How can a binder cover exposed hydrophobic side chains while satisfying the charges among them? This largely helical site on a carrier domain-containing protein from Alphaproteobacteria poses that problem to a 117-residue nanobody. All structures and binding outcomes here are computed, not measured.

Target: MPIIAASEDTMRATAISDWMVNYISSVIDMPKDSFPVNERFDNYGLDSVEITIMCGMMEEQYEIEVSPSEVFDNPSVAALSSHIAQRISERSATI

Starting nanobody: QLQLVESGGGLVQAGGSLRLSCTASGSTDAMGWFRQGPGKEREFVASIYIFTGRIYYVDSVKGRFTISRDNAKNTLYLQMNSLKSEDTAVYYCAAIPLDLRNGKLHWGKGTRVTVSS

The two are predicted to dock like this:
């Protein structure tokens, strides 16, 4: 069970992960059930073109820029979703 | 601005059942239930995610509570069975709006559940 008693970040990160799983499953032949959220994108064939398109879709969905360096530093669904969730949290706190 | 309205709380005897509802004024990425018991911090109960339909529960309610959602009505439900005195709390609906622009979870006002022995 994830620890989310007072933490909005866990629910936010999970929502982004859920979006990414749905998106990636729609563009390549991977199951939504038991999706390998910790596996690197390149290990299951999500190439640089598809990653660039996904980043653009995420920017549209969440109104946040997603750079290639962020994907390089966070190269899985779990890592990138947590990173983007943290960025969104920081944006809300600094208005 | 996303608004959440809970209903269905009340007084019930241990072993009984209640169904909570939460209607959202707009589209959401995720919805869930949290609760705050007397003298306790708010804790997670259950959540449901719209894109894959994935559901999570806190261990203490597994097998007893069922979360579900009517997407056409933007309404979240929590069916609570086999209620225990430990389930006494104010239950809050929480949601993440679809656009995430401000990044905040939105919260309802809460609905009180009291489980008596």
């Amino acid at each position: 069970m994830p620890i989310i008693a007072a933490s909005e970040d866990t629910m936010r990160a999970t929502a982004i992960s859920d979006w990414m799983v749905n998106y990636i499953s729609s563009v390549i032949d991977m199951p939504k059930d038991s999706f390998p959220v910790n596996e690197r994108f390149d290990n299951y064939g999500l190439d640089s073109v598809e990653i660039t398109i996904m980043c653009g879709m995420m920017e549209e969905q969440y109104e946040i820029e997603v750079s290639p360096s962020e994907v390089f530093d966070n190269p899985s669904v779990a890592a990138l979703s947590s990173h983007i969730a943290q960025r969104i949290s920081e944006r809300s706190a600094t208005i | 601005q996303l608004q959440l309205v809970e209903s269905g709380g009340g007084l019930v005897q241990a072993g009984g059942s209640l169904r909570l509802s939460c209607t959202a004024s707009g589209s959401t990425d995720a919805m869930g239930w949290f609760r705050q018991g007397p003298g306790k911090e708010r804790e997670f109960v259950a959540s449901i995610y719209i894109f894959t339909g994935r559901i999570y529960y806190v261990d203490s309610v597994k097998g007893r509570f069922t979360i579900s959602r009517d997407n056409a009505k933007n309404t979240l439900y929590l069916q609570m069975n086999s209620l225990k005195s430990e389930d006494t709390a104010v239950y809050y609906c929480a949601a993440i709006p679809l656009d995430l622009r401000n990044g905040k979870l939105h919260w309802g006002k809460g609905t009180r559940v009291t489980v008596s022995s």

Numbering is sequential along each chain, not an antibody scheme. Mutations are always in the binder, and each design is built on and compared with the parent sequence, the best so far.

## Design 1

Binder Y49 lies against target M11, T14, A15 and D18. Binder F51 meets target D18, W19 and N22, while binder D99 grazes target Q61. Would Y49G+F51Y+D99P make predicted binding better or worse?

Result: Neither, and the parent sequence stays. G49 gives up the packing, but Y51 adds a hydrogen bond to target Q61, and binder F34 and F44 gain contacts. Gains may offset losses.

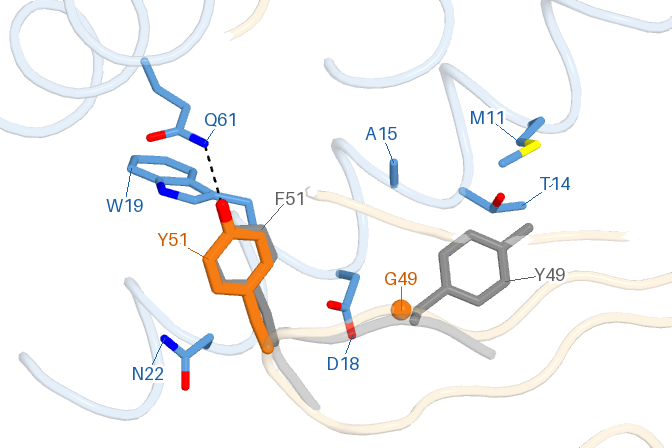
F51Y and Y49G near target M11, D18, W19 and Q61, with old side chains gray, new ones orange and target residues blue. Only one of the repeated predictions is pictured each time, with dashes for its possible hydrogen bonds; a bond that most other predictions lack is treated as absent in the text.

## Design 2

Binder R54 hydrogen-bonds to the target K32 backbone. Binder L100 rests on target Y62, its backbone bonding to target R91. Is R54S+L100R favourable in the prediction?

Result: Yes, and this becomes the parent sequence. S54 loses its bond. R100 keeps leucine's contacts, adding a salt bridge to target E63 and hydrogen bonds to the target E60 and Q61 backbones. Arginine plausibly suits this acidic patch, though neither mutation is tested alone.

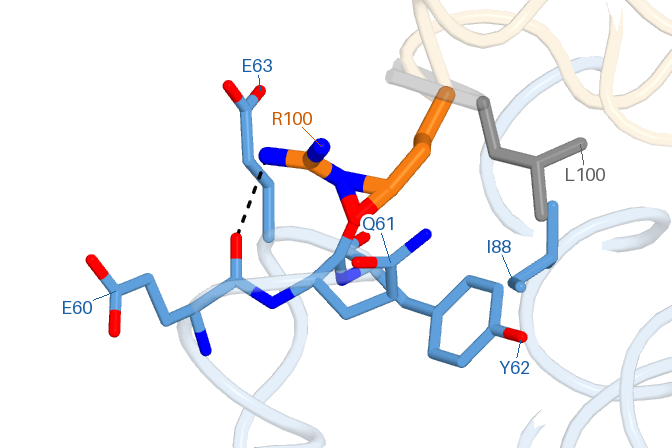
L100R beside target E60, Q61, Y62 and E63.

## Design 3

Binder Y49 and F51 cover the target helix around D18, and binder N102 brushes target S92. Does Y49Q+F51Y+N102D compromise predicted recognition?

Result: Yes, severely. No reliable binding arrangement emerges, so contacts cannot explain the loss.

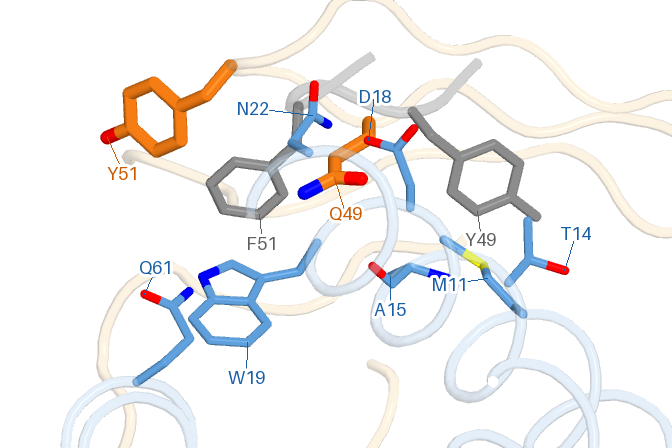
Y49Q and F51Y with target M11, D18, W19 and N22.

## Design 4

Binder Y49 spans target M11 to D18. The binder G103 backbone bonds to target R12, and binder L105 touches target E8 and M11. Would Y49T+G103L+L105Q strengthen or weaken modelled binding?

Result: Weaken it greatly. L103 gains packing against target R12, I16, Y62 and I88, and Q105 keeps leucine's partners, but T49 retains only target D18. Reduced hydrophobic cover around target M11 may contribute.

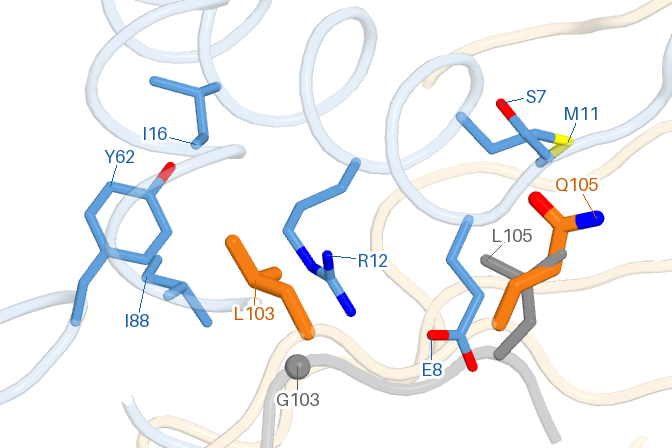
G103L and L105Q among target E8, M11, R12, I16 and Y62.

## Design 5

Binder Y56 touches target T14, binder L98 skims target Q61, and binder R100 engages target E60 through E63. Is Y56G+L98K+R100P expected to help binding?

Result: It is about neutral and is not kept. G56 and K98 have no stable partners. P100 packs against target Y62 and E63, so the salt bridge appears dispensable here.

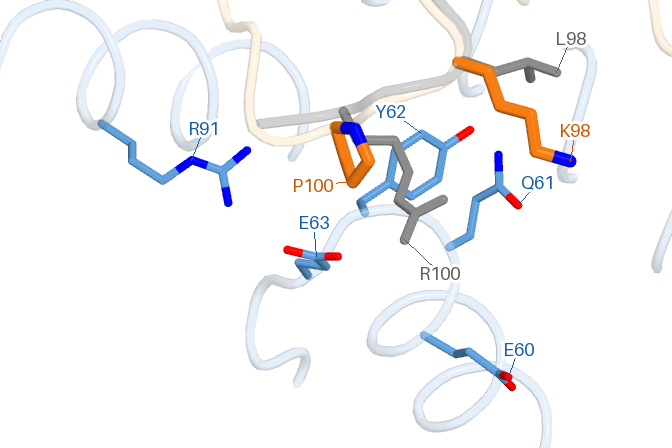
R100P and L98K near target Q61, Y62, E63 and R91.

## Design 6

Binder F51 lies across target D18, W19 and N22, while binder L98 just reaches target Q61. Does F51T+L98S impair computed recognition?

Result: Yes, badly, leaving no dependable model of the complex. Threonine may be too small to replace the ring, although L98S could share responsibility.

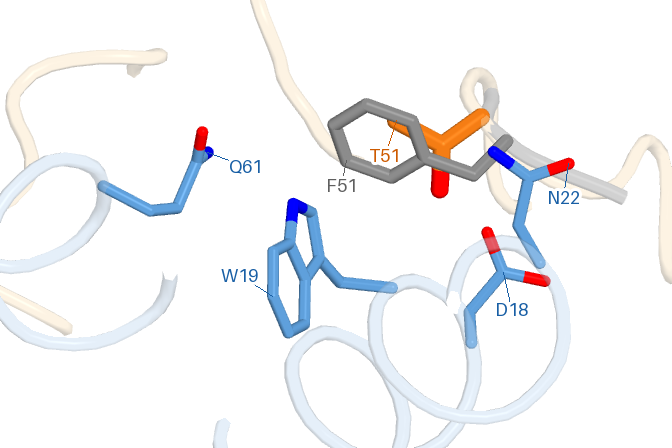
F51T laid onto the parent sequence's pose, beside target D18, W19, N22 and Q61.

## Design 7

Binder A30 lightly contacts target M11 and A15, and binder R101 forms a salt bridge with target E63. Would A30F+R101D make predicted binding better or worse?

Result: Far worse, and the binder's placement is uncertain. Phenylalanine might crowd the helix, or aspartate might repel target E63.

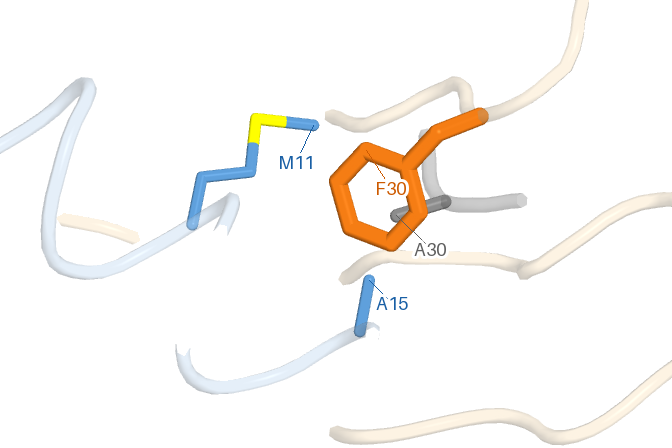
A30F with target M11 and A15.

## Design 8

Besides packing its ring, binder F51 bonds through its backbone to target D18. Binder R101 pairs with target E63. Is F51R+R101L a favourable change in the model?

Result: No, strongly unfavourable. The binder shifts, both new side chains meet target Y62, and binder T52 loses its backbone bond and packing with target D18. Disruption around that aspartate is a likely cost.

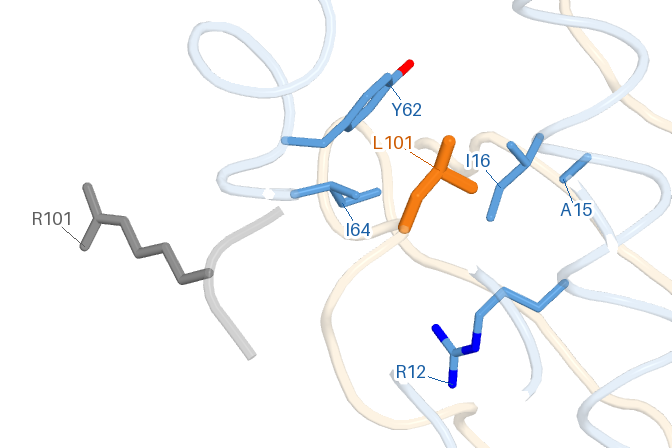
R101L near target R12, I16 and Y62, with the old binder laid onto the new pose.

## Design 9

Binder A30 grazes target M11 and A15, as binder S54 does target D18. Does A30P+S54P compromise predicted recognition?

Result: Yes, greatly. There is no trustworthy pose to inspect. Proline restricts the backbone and removes its amide hydrogen, so either mutation could distort a binding loop.

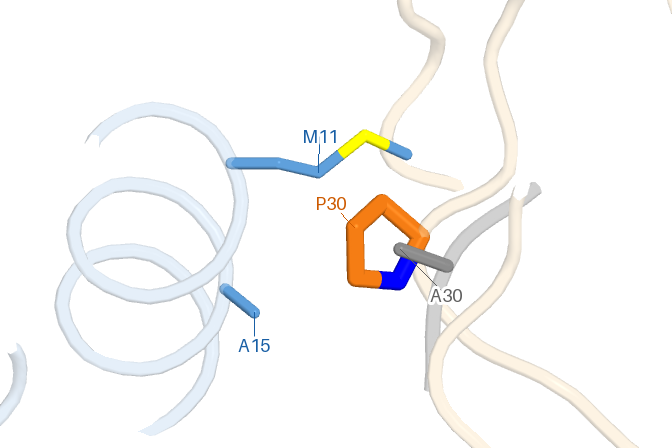
A30P with target M11 and A15.

## Design 10

Binder F51 and T52 both hydrogen-bond to target D18 and pack around it. Binder L105 covers target E8 and M11. Would F51V+T52A+L105F raise or lower expected affinity?

Result: Lower it sharply, with no convincing complex. Removing both the ring at 51 and the hydroxyl at 52 may loosen the hold on target D18, but L105F could also contribute.

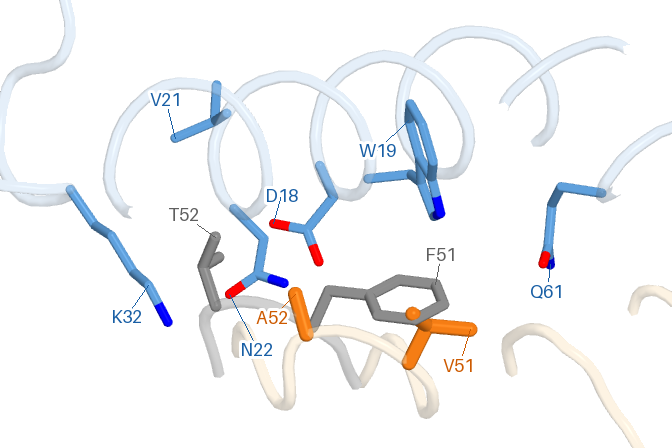
F51V and T52A with target D18, W19, V21, N22 and K32.

## Design 11

Binder A30 sits at the edge of target M11 and A15, while binder R100 bridges to target E63. Is A30D+R100V predicted to favour binding?

Result: No, it is unfavourable. D30 brings a negative charge near target D18, and V100 packs only against target Y62. Since design 5 tolerates losing the salt bridge, repulsion is the likelier explanation.

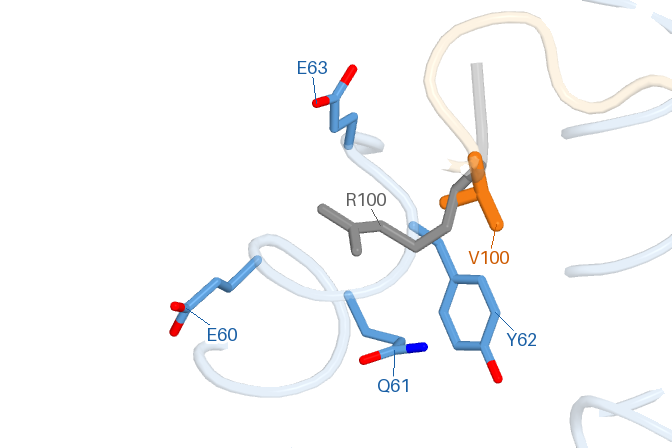
R100V beside target E60, Q61, Y62 and E63.

## Design 12

Binder Y49 covers target M11, T14, A15 and D18. Binder M31 and I50 brush target M11 and D18, respectively. Does M31I+Y49I+I50R harm modelled recognition?

Result: Yes. I31 remains marginal, R50 finds no lasting partner, and I49 reaches only target A15 and D18. The binder shifts, and its F51 and T52 lose their backbone bonds to target D18, which probably matters.

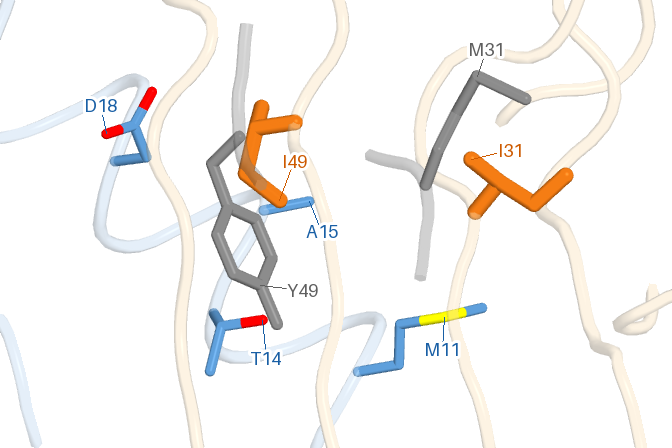
Y49I and M31I near target M11, T14, A15 and D18.

## Design 13

The rings of binder Y49 and F51 together line the target helix from M11 to N22. Would Y49Q+F51Y alone make computed binding better or worse?

Result: Worse. Q49 keeps only target A15 and D18, Y51 disengages, and binder T52 loses its backbone bond. Design 1 tolerates Y51 alongside G49 and P99, so glutamine may fit poorly, beyond simply lacking a ring. Design 3 differs only by N102D and falls further, suggesting that aspartate adds harm in this background.

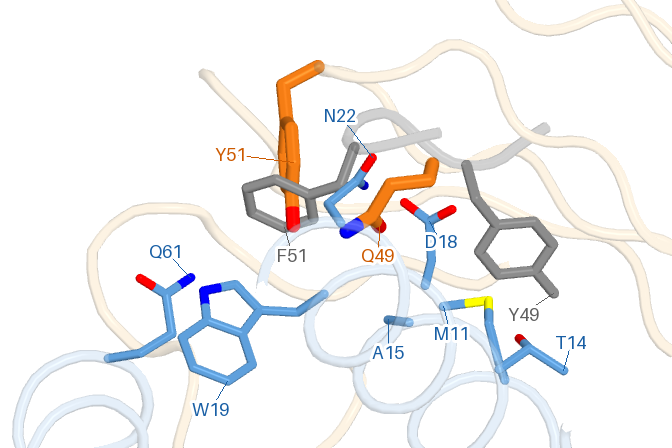
Y49Q and F51Y with target A15, D18, W19 and N22.

## Design 14

Binder G53 and K104 make only glancing contact with target D18 and R12, respectively. Is G53Y+K104Y favourable for predicted binding?

Result: No, unfavourable. Y53 still only grazes target D18, and Y104 rests against target S92. These contacts do not explain the decline; the loop may need glycine's flexibility.

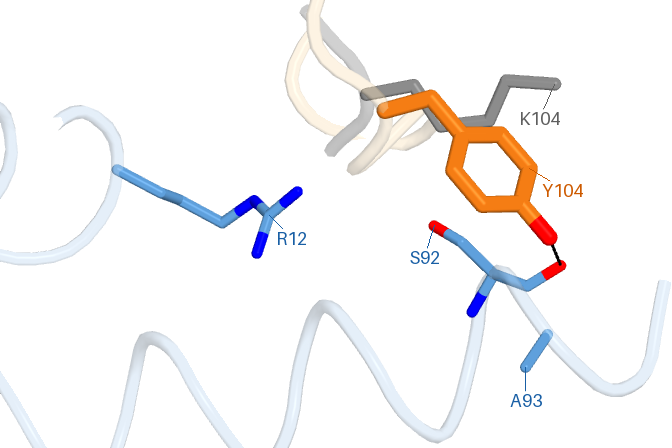
K104Y near target R12, S92 and A93.

## Design 15

Binder I96 presses against target M11 and R12, and binder R100 engages target E60 through E63. Does I96L+R100I compromise expected recognition?

Result: No, it is essentially unaffected, and the parent sequence stays. L96 keeps isoleucine's partners, while I100 merely brushes target R12. Again, arginine's contacts seem replaceable, unless I96L masks their loss.

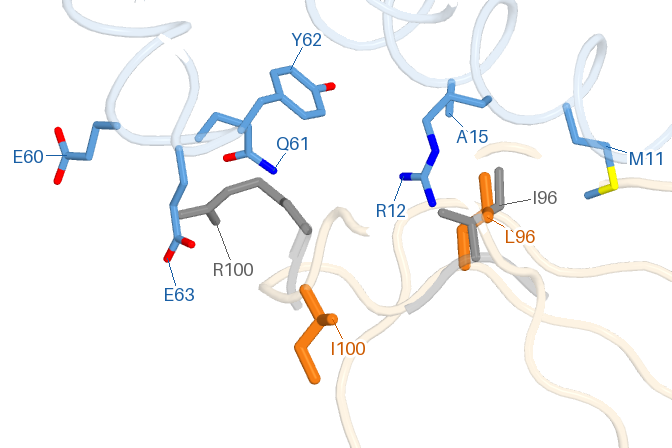
R100I and I96L with target M11, R12, Y62 and E63.

## Design 16

Binder I96 contacts target M11 and R12, while binder R101 pairs with target E63. Would I96L+R101S make predicted binding better or worse?

Result: Better, and both mutations enter the parent sequence. L96 touches the target only lightly. S101 trades the salt bridge for packing on target Y62 and a backbone-to-backbone hydrogen bond with target Q61. Binder L98 and N102 gain backbone bonds to target Q61 and R91, respectively. Small serine may let the loop settle closer, though its effect is not isolated.

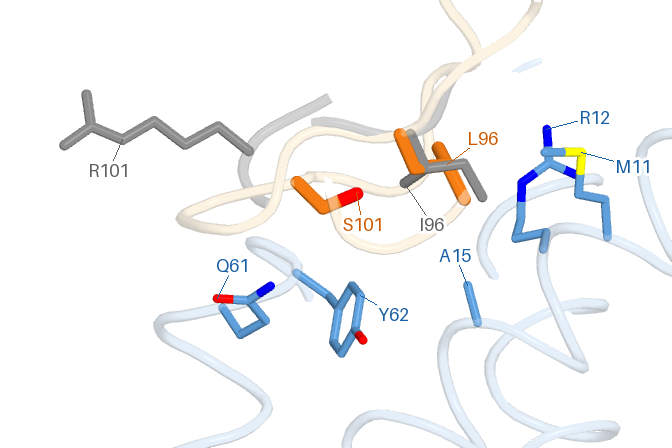
R101S and I96L near target M11, R12, Q61 and Y62, with the old binder laid onto the new pose.

## Design 17

Binder F51 meets target D18, W19 and N22, whereas binder P97 and K104 have no consistent partners. Is F51Y+P97R+K104R a favourable change for modelled binding?

Result: Yes, and all three are kept. Y51 preserves the ring's contacts and hydrogen-bonds to target Q61, R104 packs against target E8, and R97 has no stable contact. As the pose shifts, binder L96 packs against target M11 and R12, and binder D29 no longer lies near the like charge of target D18. Binder L98 and S101 lose their bonds to target Q61. The benefit may come from the whole rearrangement.

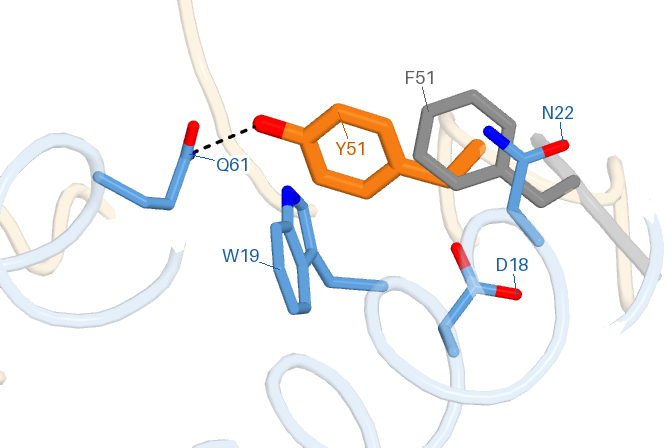
F51Y beside target D18, W19, N22 and Q61.

## What the predictions favour

Design 17 is the best overall, with a confidently modelled interface and far better predicted binding than the start. It carries F51Y+R54S+I96L+P97R+L100R+R101S+K104R.

Final nanobody: QLQLVESGGGLVQAGGSLRLSCTASGSTDAMGWFRQGPGKEREFVASIYIYTGSIYYVDSVKGRFTISRDNAKNTLYLQMNSLKSEDTAVYYCAALRLDRSNGRLHWGKGTRVTVSS

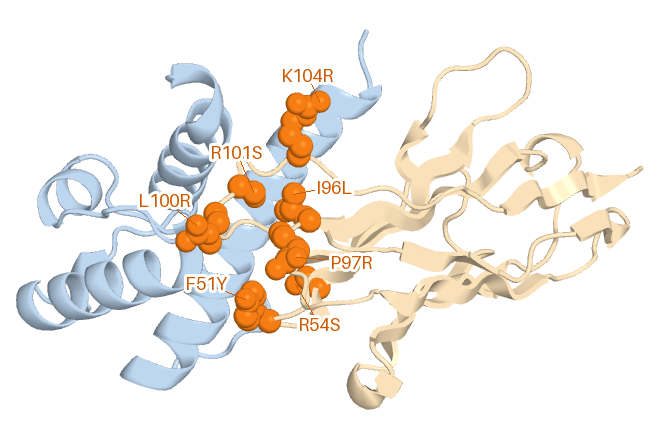
The final complex, with the target pale blue, the binder pale orange and side chains that differ from the start as orange spheres.

The predictions favour a firm hold around target D18: an aromatic ring at binder position 51, threonine at 52, and backbone hydrogen bonds from both. Binder Y49 extends that cover towards target M11, although one combination tolerates glycine there. Hydrophobic binder residues F34, L96 and L105 also pack against that methionine.

Near target Y62, E63 and R91, loop fit appears to matter more than any one salt bridge. In the final model, binder L98 lies against target R12, I16, Y62 and I88, and the small binder S101 bonds through its backbone to target R91. Binder R100 complements target E63 but seems replaceable.

The warnings come mostly from combined mutations and remain tentative. In the binder, the predictions favour keeping A30 and G53, and avoiding non-aromatic residues at 51, glutamine, threonine or isoleucine at 49, proline at 54, and aspartate at 30, 101 or 102.